Mutating a nanobody against a bacterial SH3 domain-containing protein

The target is a bacterial SH3 domain-containing protein, or possibly one domain of it: MSRYALLGLGVAASVLVAQAMPATAQRTGRCIVSDPTGTRLNVRNAPQGDVIGRLRNGTEVRIIDTARDHKGQPWAYVGYWRGGRIGWVFREFISCY

The starting binder is a nanobody (VHH): QVQLQESGGGLVQPGGSLRLSCAASGLISSITTMSWYRQAPGKERELVATTLSISDFIQYADSVKGRFTISRDNAKNTVSLQMNSLKPEDTAVYYCNLIEVVNRRGRRYWGQGTQVTVSS

Modelled complex:
């Protein structure tokens, strides 16, 4: 749905917008940690980087950015759904609504 | 490799029930996440329910809590979704999704989908 809004035409013209809605209100990016190993999901300082923390299954997060590591594995930079930034996690171990 | 086959969809009246089933074949690991997603016409696919093979973790979308129950049979590598008190808003194609962990990597697989239509 929002894919077309990424056309990059955006927004040179925030002035053009009739909609003054905050950008964050448009996202449907609520996700949960669902690590199939049953353990806590490692949080890292970079894709394949050092572990800096862990998240429990069921923790609600949002994806802020994505990247792939040198082996092509997908990673997501996440923050708490209604909170601050956390770090990088395996993309496949989160499930998004 | 891994293949997922959904079944159990159909046409049902509001307030009715359906039970979906998804059987996985070709797995080489017992460590999995199995989930149901759904996609209504003109909408993005959304998570409905998820469960893990090696723990009691279960999560539901808010819109289905109390009406839907996910369960799994690890011996048969099958996940089911009992759908009660169905509403027209539940009309969608329902997809089974599996993540299999092999060598510390997740591999994601999707089924072909099964149609659920709730209509009077």
């Amino acid at each position: 749905m929002s894919r077309y809004a990424l056309l990059g035409l955006g927004v040179a013209a925030s002035v053009l917008v009739a909609q003054a809605m905050p950008a964050t209100a448009q996202r449907t990016g609520r996700c949960i940690v669902s690590d199939p190993t049953g353990t806590r999901l490692n949080v890292r300082n970079a894709p394949q980087g050092d572990v800096i923390g862990r998240l429990r299954n069921g923790t609600e997060v949002r994806i802020i950015d994505t990247a792939r590591d040198h082996k092509g594995q997908p990673w997501a930079y996440v923050g708490y759904w209604r909170g601050g930034r956390i770090g990088w996690v395996f993309r496949e171990f989160i499930s998004c609504y | 490799q891994v293949q997922l086959q959904e079944s159990g969809g159909g046409l049902v009246q509001p307030g009715g029930s359906l039970r979906l089933s998804c059987a996985a074949s070709g797995l080489i690991s017992s460590i999995t996440t199995m989930s149901w997603y759904r996609q209504a016409p003109g909408k993005e696919r959304e998570l409905v329910a998820t469960t893990l093979s090696i723990s009691d973790f279960i999560q539901y979308a808010d819109s289905v809590k109390g009406r839907f129950t996910i369960s799994r049979d690890n011996a048969k590598n099958t996940v089911s979704l009992q759908m009660n008190s169905l509403k027209p808003e539940d009309t969608a194609v329902y997809y089974c999704n599996l993540i299999e962990v092999v060598n510390r990597r997740g591999r994601r697989y999707w089924g072909q989908g099964t149609q659920v239509t709730v209509s009077s």

The site on the target combines strand residues, including I32 and S95, with loop residues, including R30, S34 to T37, E92, F93 and Y97. Numbering runs sequentially along each chain and follows no antibody scheme. Every mutation is in the binder, and each variant is made from and compared with the baseline, the best design so far. All structures and outcomes here are computed predictions, untested by experiment.

1. Binder L52 and I54, in CDR2, rest on target D35/P36 and T37/G38 respectively, while R108, in CDR3, forms a salt bridge with target E92 near R91. What do L52F, I54M and R108D do together? Result: The variant ranks far worse and cannot be placed reliably on the target. An aspartate facing E92 or a bulky ring against the loop could be responsible, but their effects cannot be separated.

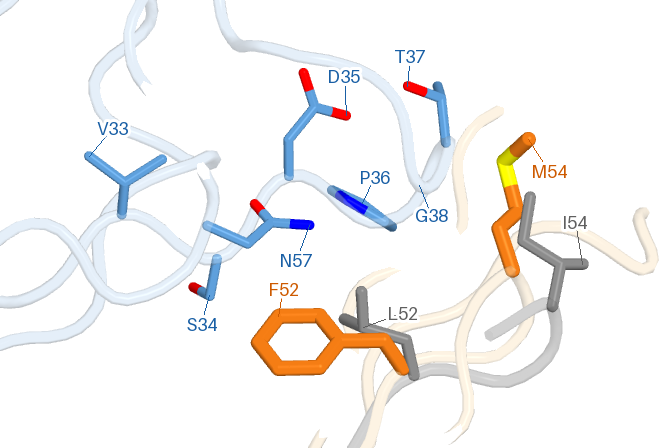
L52F and I54M are laid onto the baseline pose beside target V33 to G38 and N57, with old side chains gray, new ones orange and target residues blue. Each close-up shows one of several predicted models, with close polar atoms joined by dashes; the text counts only contacts that most of the models share.

2. Binder L52 and I54 lie along target D35 to G38, and Q59, also in CDR2, touches target I32. How does the combination L52Y, I54R and Q59F fare? Result: Predicted affinity is far lower, with no dependable binding geometry. The larger side chains may crowd the CDR2 face, though none can be blamed individually.

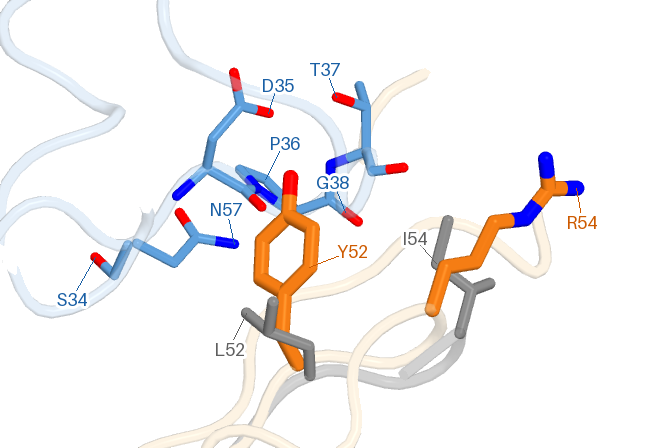
L52Y and I54R are overlaid on the baseline pose near target S34 to G38 and N57.

3. In CDR1, binder T33 sits against target P36. What follows from T33K? Result: This is a far better predicted binder, and it becomes the baseline. K33 hydrogen-bonds to the backbones of target S34 and E92 and the side chains of S34 and S95. The binder shifts, bringing its F57 onto S34 and giving up some packing elsewhere. Lysine probably succeeds by reaching a cluster of oxygen atoms that threonine is too short to engage.

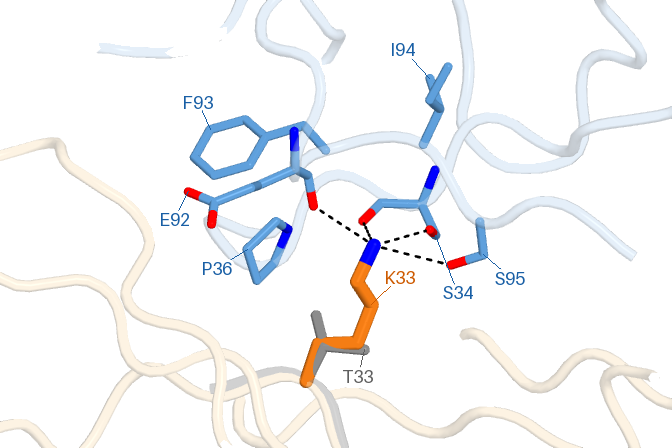
T33K appears among target S34, P36 and E92 to S95, with the earlier binder laid onto the variant's pose.

4. Binder R107, in CDR3, only grazes target E92. Does R107I matter? Result: The ranking is about the same, and the baseline stays. The pose shifts and I107 has no lasting target contact, suggesting that this position contributes little.

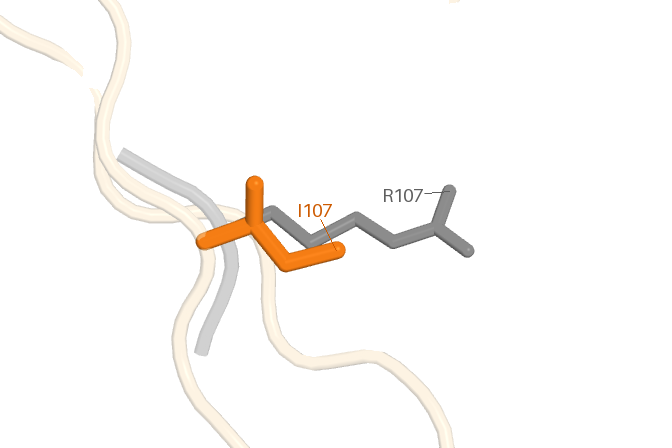
R107I is shown with the earlier binder laid onto the variant's pose and no target residue near enough to draw.

5. Binder V101, in CDR3, packs against target P36 and F93. What happens with the similarly sized V101T? Result: Predicted affinity is much lower, and the variant finds no convincing pose. Threonine replaces a methyl group with a hydroxyl, which is probably costly to bury against proline and phenylalanine rings.

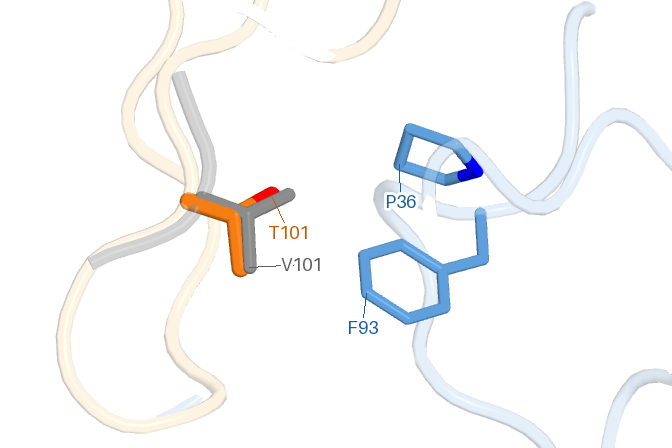
V101T is laid onto the baseline pose next to target P36 and F93.

6. In the baseline, binder R108 lies near target R91, another positive charge. What is the effect of R108H? Result: The variant ranks worse. The pose moves and H108 leans on target E92. Mostly neutral histidine should ease repulsion from R91, but losing the attraction to E92, the arginine's partner in the starting design, may cost more.

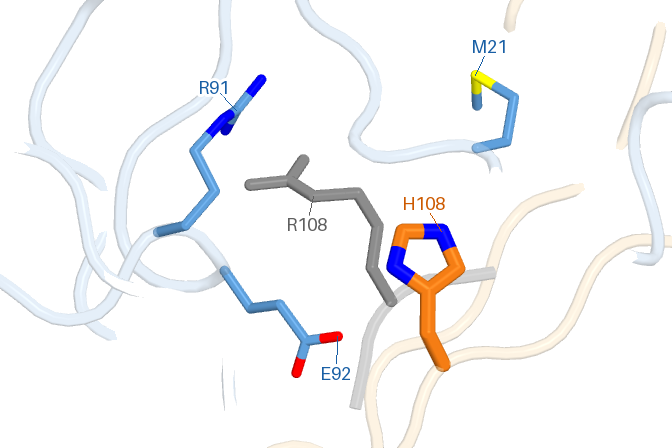
R108H is shown with target M21, R91 and E92.

7. Binder I54 touches target T37, binder Q59 meets target I32 and hydrogen-bonds to Y97, and binder I99, in CDR3, rests on target E92. What comes of I54F, Q59N and I99L? Result: Predicted affinity is higher, and all three are carried forward. In a shifted pose, F54 has no stable contact, N59 adds packing and a backbone hydrogen bond to Y97, and L99 reaches target F93 as well as E92. The contacts point toward N59 and L99, but this variant isolates neither.

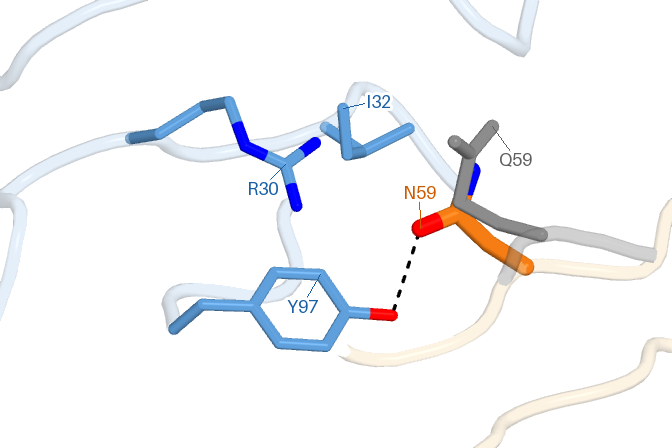
Q59N appears beside target R30, I32 and Y97.

8. Binder T32, in CDR1, brushes target P36. How does T32V compare? Result: It is a far poorer predicted binder. V32 settles on P36, but binder I31 loses target P36 and T37, and binder K33 also loses its packing on P36. Disturbing these neighbors may outweigh the new contacts, including those gained by binder F57 and R108.

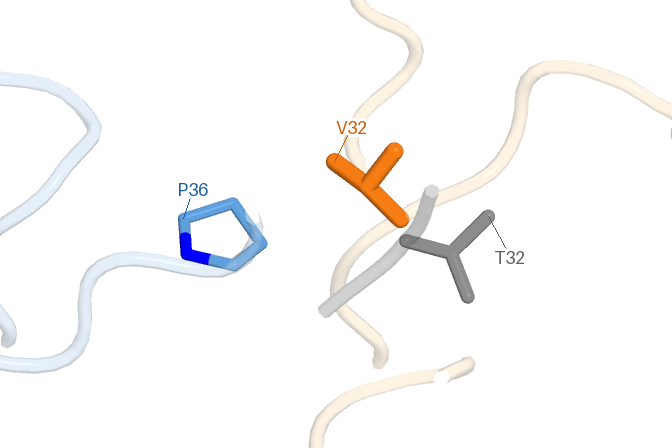
T32V is drawn with target P36.

9. Binder L52 covers target S34 to P36, binder L99 meets target E92 and F93, and binder G106, in CDR3, skims target Q73 and F90. Where do L52A, L99I and G106M leave the design? Result: It ranks worse. M106 gains a backbone hydrogen bond to Q73 and packs against F90, E92 and F93, but A52 keeps only P36 and I99 only E92. Binder K33 also loses its bond to target S95. Together, these losses plausibly exceed what methionine adds.

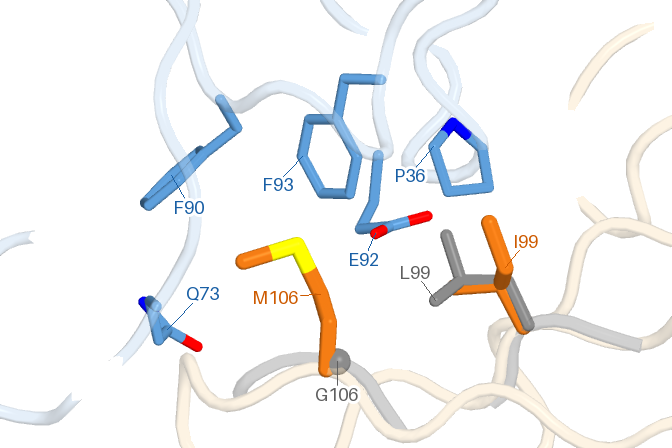
G106M and L99I are shown among target P36, Q73, F90, E92 and F93.

10. Binder R104, in CDR3, makes only glancing contact with target Q73. What does R104L do? Result: Predicted affinity is lower. L104 has no persistent contact with the target, and since the arginine had so little, the contacts do not explain the drop.

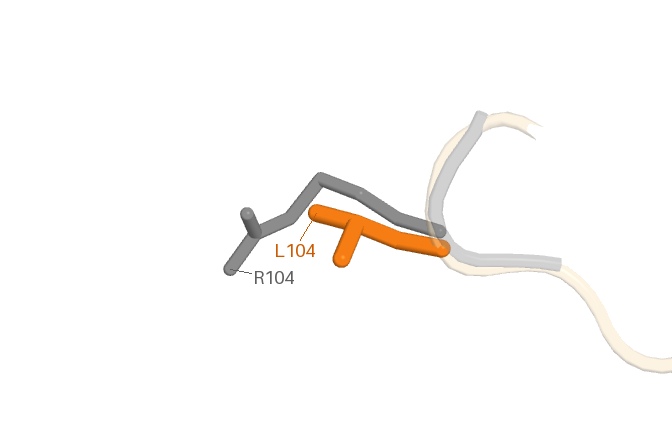
R104L is shown with no target residue close enough to draw.

11. In CDR2, binder T50 scarcely reaches target S95. What changes with T50F? Result: The variant ranks better and becomes the baseline. F50 lies across target I32, S34 and S95. Nearby, binder F57 trades target S34 for G58, while binder K33 and L52 lose a little packing. The ring probably fills space over the strands that threonine leaves empty.

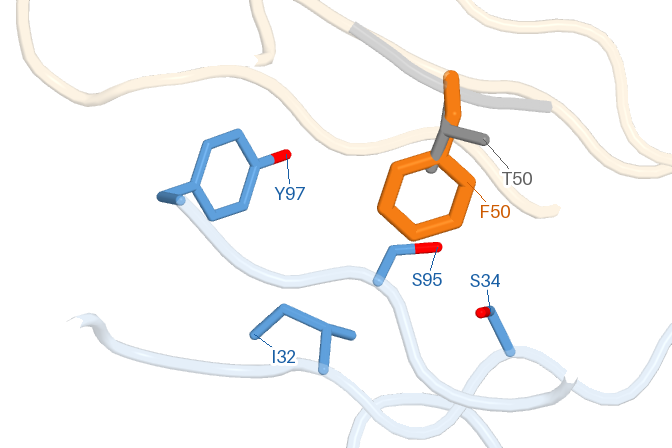
T50F appears with target I32, S34, S95 and Y97.

12. Binder R105, in CDR3, lightly touches target K71 and Q73. How does the charge reversal R105E fare? Result: Predicted affinity is essentially unchanged, and the mutation is not kept. E105 forms a salt bridge with K71, but at the edge of the interface such a pair may gain little over contact with water.

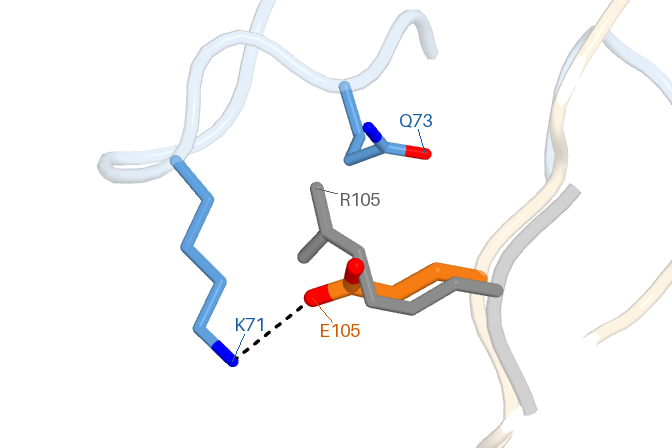
R105E is drawn beside target K71 and Q73.

13. Binder K33 hydrogen-bonds to target S34, S95 and the E92 backbone. What happens with K33R, which keeps the charge? Result: The variant is a poorer predicted binder. R33 bonds to the same partners, so the contacts alone give no explanation. Lysine's compact ammonium group may fit this cluster better than arginine's broad, flat tip.

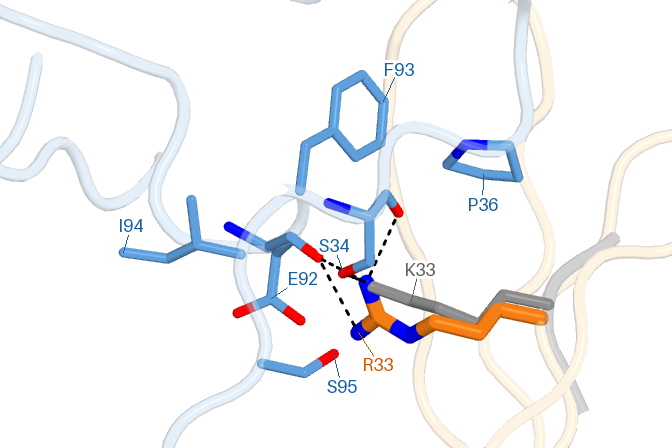
K33R is shown among target S34, P36 and E92 to S95.

14. Binder F50 covers target I32, S34 and S95, binder V101 touches target F93, and binder R108 now forms a salt bridge with target E92. What do F50Y, V101Y and R108N produce? Result: The variant ranks far worse, with no trustworthy pose. A buried hydroxyl, crowding at F93 and the lost charge are all possible causes.

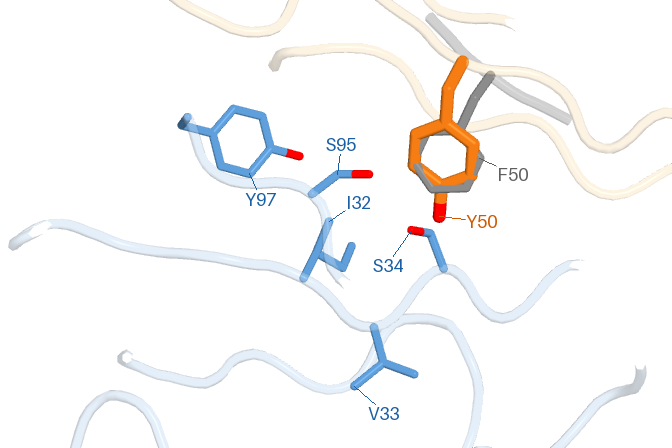
F50Y appears beside target I32 to S34, S95 and Y97.

15. Binder L99 packs against target E92 and F93. What is the effect of L99K? Result: Predicted affinity is far lower, and no reliable complex emerges. Although E92 is acidic, this position seems to need nonpolar packing, and a lysine might bury its charge without reaching the carboxylate.

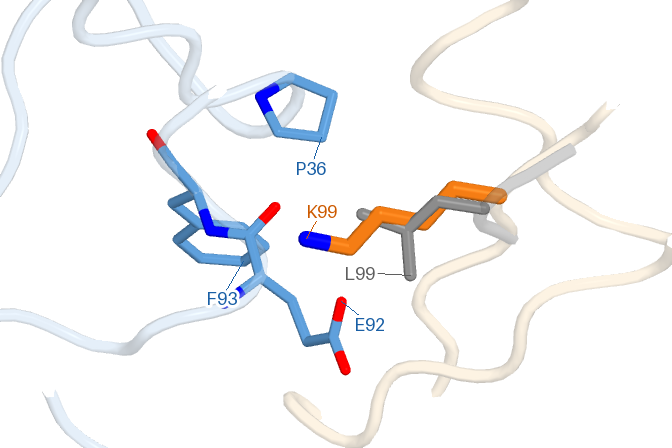
L99K is laid onto the baseline pose near target P36, E92 and F93.

16. Binder K33 bonds to target S34, E92 and S95, binder F50 spans target I32, S34 and S95, and binder N59 bonds to target Y97. What if K33T, F50T and N59Q restore the starting residues? Result: The design ranks worse. T33 and T50 hardly reach the target, while Q59 touches I32 and Y97 and bonds to the S95 backbone. The pose shifts, giving binder residues 53 to 55 hydrogen bonds to target P36 and N57 but costing framework packing on target S95 to Y97. The new bonds may partly cushion the losses.

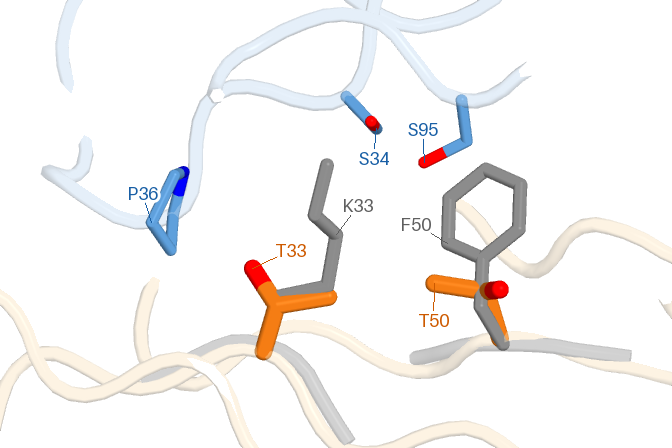
K33T and F50T appear with target S34, P36 and S95, the earlier binder laid onto the variant's pose.

17. Binder N59 both packs against and hydrogen-bonds to target Y97. What does N59Q do alone? Result: Predicted affinity is lower. Q59 makes only faint contact with target I32 and Y97, and binder F50 loses I32. The shorter side chain apparently places the amide better, which supports a role for Q59N in variant 7.

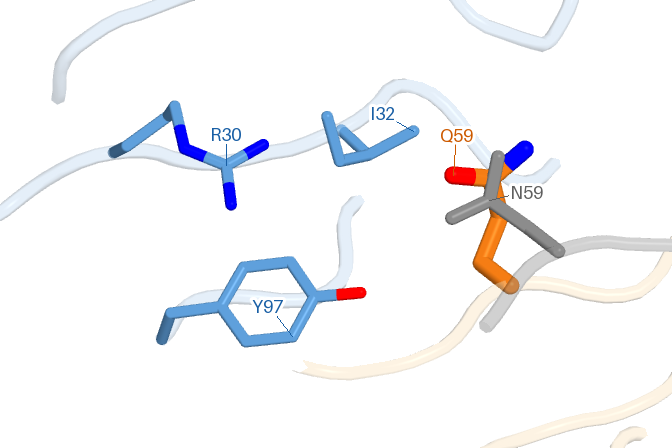
N59Q is drawn with target R30, I32 and Y97.

18. In CDR1, binder I31 rests on target P36 and T37. How does I31M compare? Result: It ranks about level with the baseline, which is retained. M31 keeps only T37, so this position seems to allow some variation in nonpolar shape.

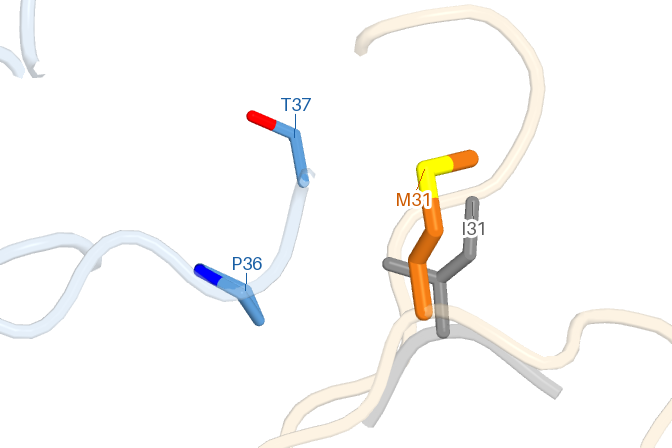
I31M is shown beside target P36 and T37.

19. Binder T32 has only marginal contact with target P36. What follows from the much larger T32W? Result: Predicted affinity is about the same, and T32 stays. W32 likewise just brushes P36, perhaps because its ring points away from the interface. Size or hydrophobicity alone is therefore unlikely to explain the T32V result.

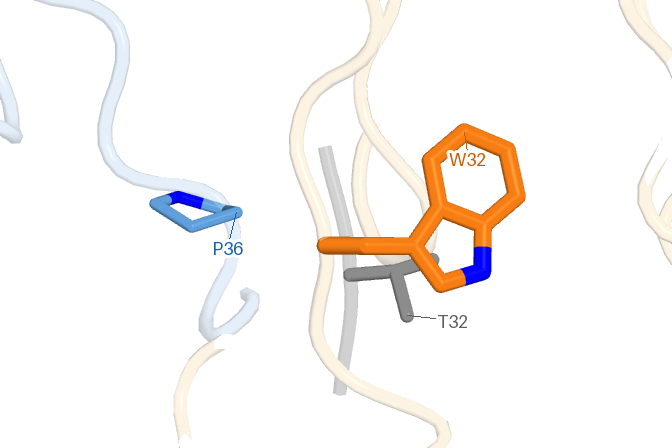
T32W appears with target P36.

The best design is variant 11, which carries T33K, T50F, I54F, Q59N and I99L. It ranks far better than the start, and its interface is predicted with confidence.

Its sequence is: QVQLQESGGGLVQPGGSLRLSCAASGLISSITKMSWYRQAPGKERELVAFTLSFSDFINYADSVKGRFTISRDNAKNTVSLQMNSLKPEDTAVYYCNLLEVVNRRGRRYWGQGTQVTVSS

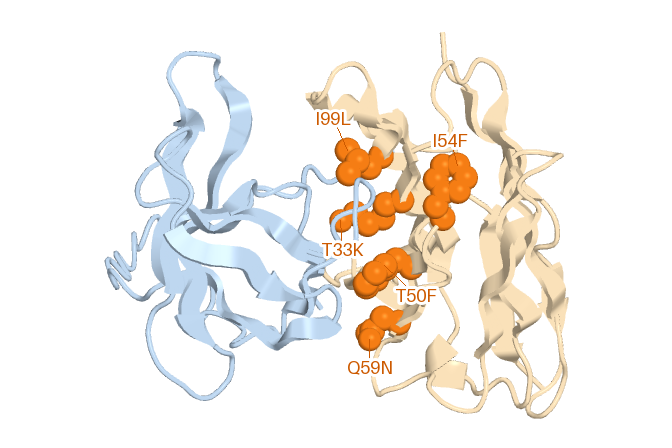
The whole final complex is shown with the target pale blue, the binder pale orange and the side chains that differ from the start as orange spheres.

Against this target, the predictions favor a polar anchor surrounded by nonpolar packing. The anchor is lysine at binder position 33, bonding to target S34, S95 and the E92 backbone. Around it, they favor phenylalanine at 50 over target I32, S34 and S95, and aliphatic side chains at 99 and 101 against target F93. Binder I31 and L52 cover the target's P36 loop, and binder F57 lies on target I32, N57 and G58. A short amide at 59 suits target Y97, which also meets the binder's framework L47, Y60 and A61. Salt bridges join binder D62 to target R30 and binder R108 to target E92.

The predictions disfavor polar or charged replacements at binder positions 99 and 101, valine at 32, leucine at 104, and even the conservative K33R, N59Q and R108H. Both larger and smaller residues at 52 fare poorly, though only tested alongside other mutations. The changes tried at 31, 105 and 107 bring no predicted gain, even when they add a salt bridge.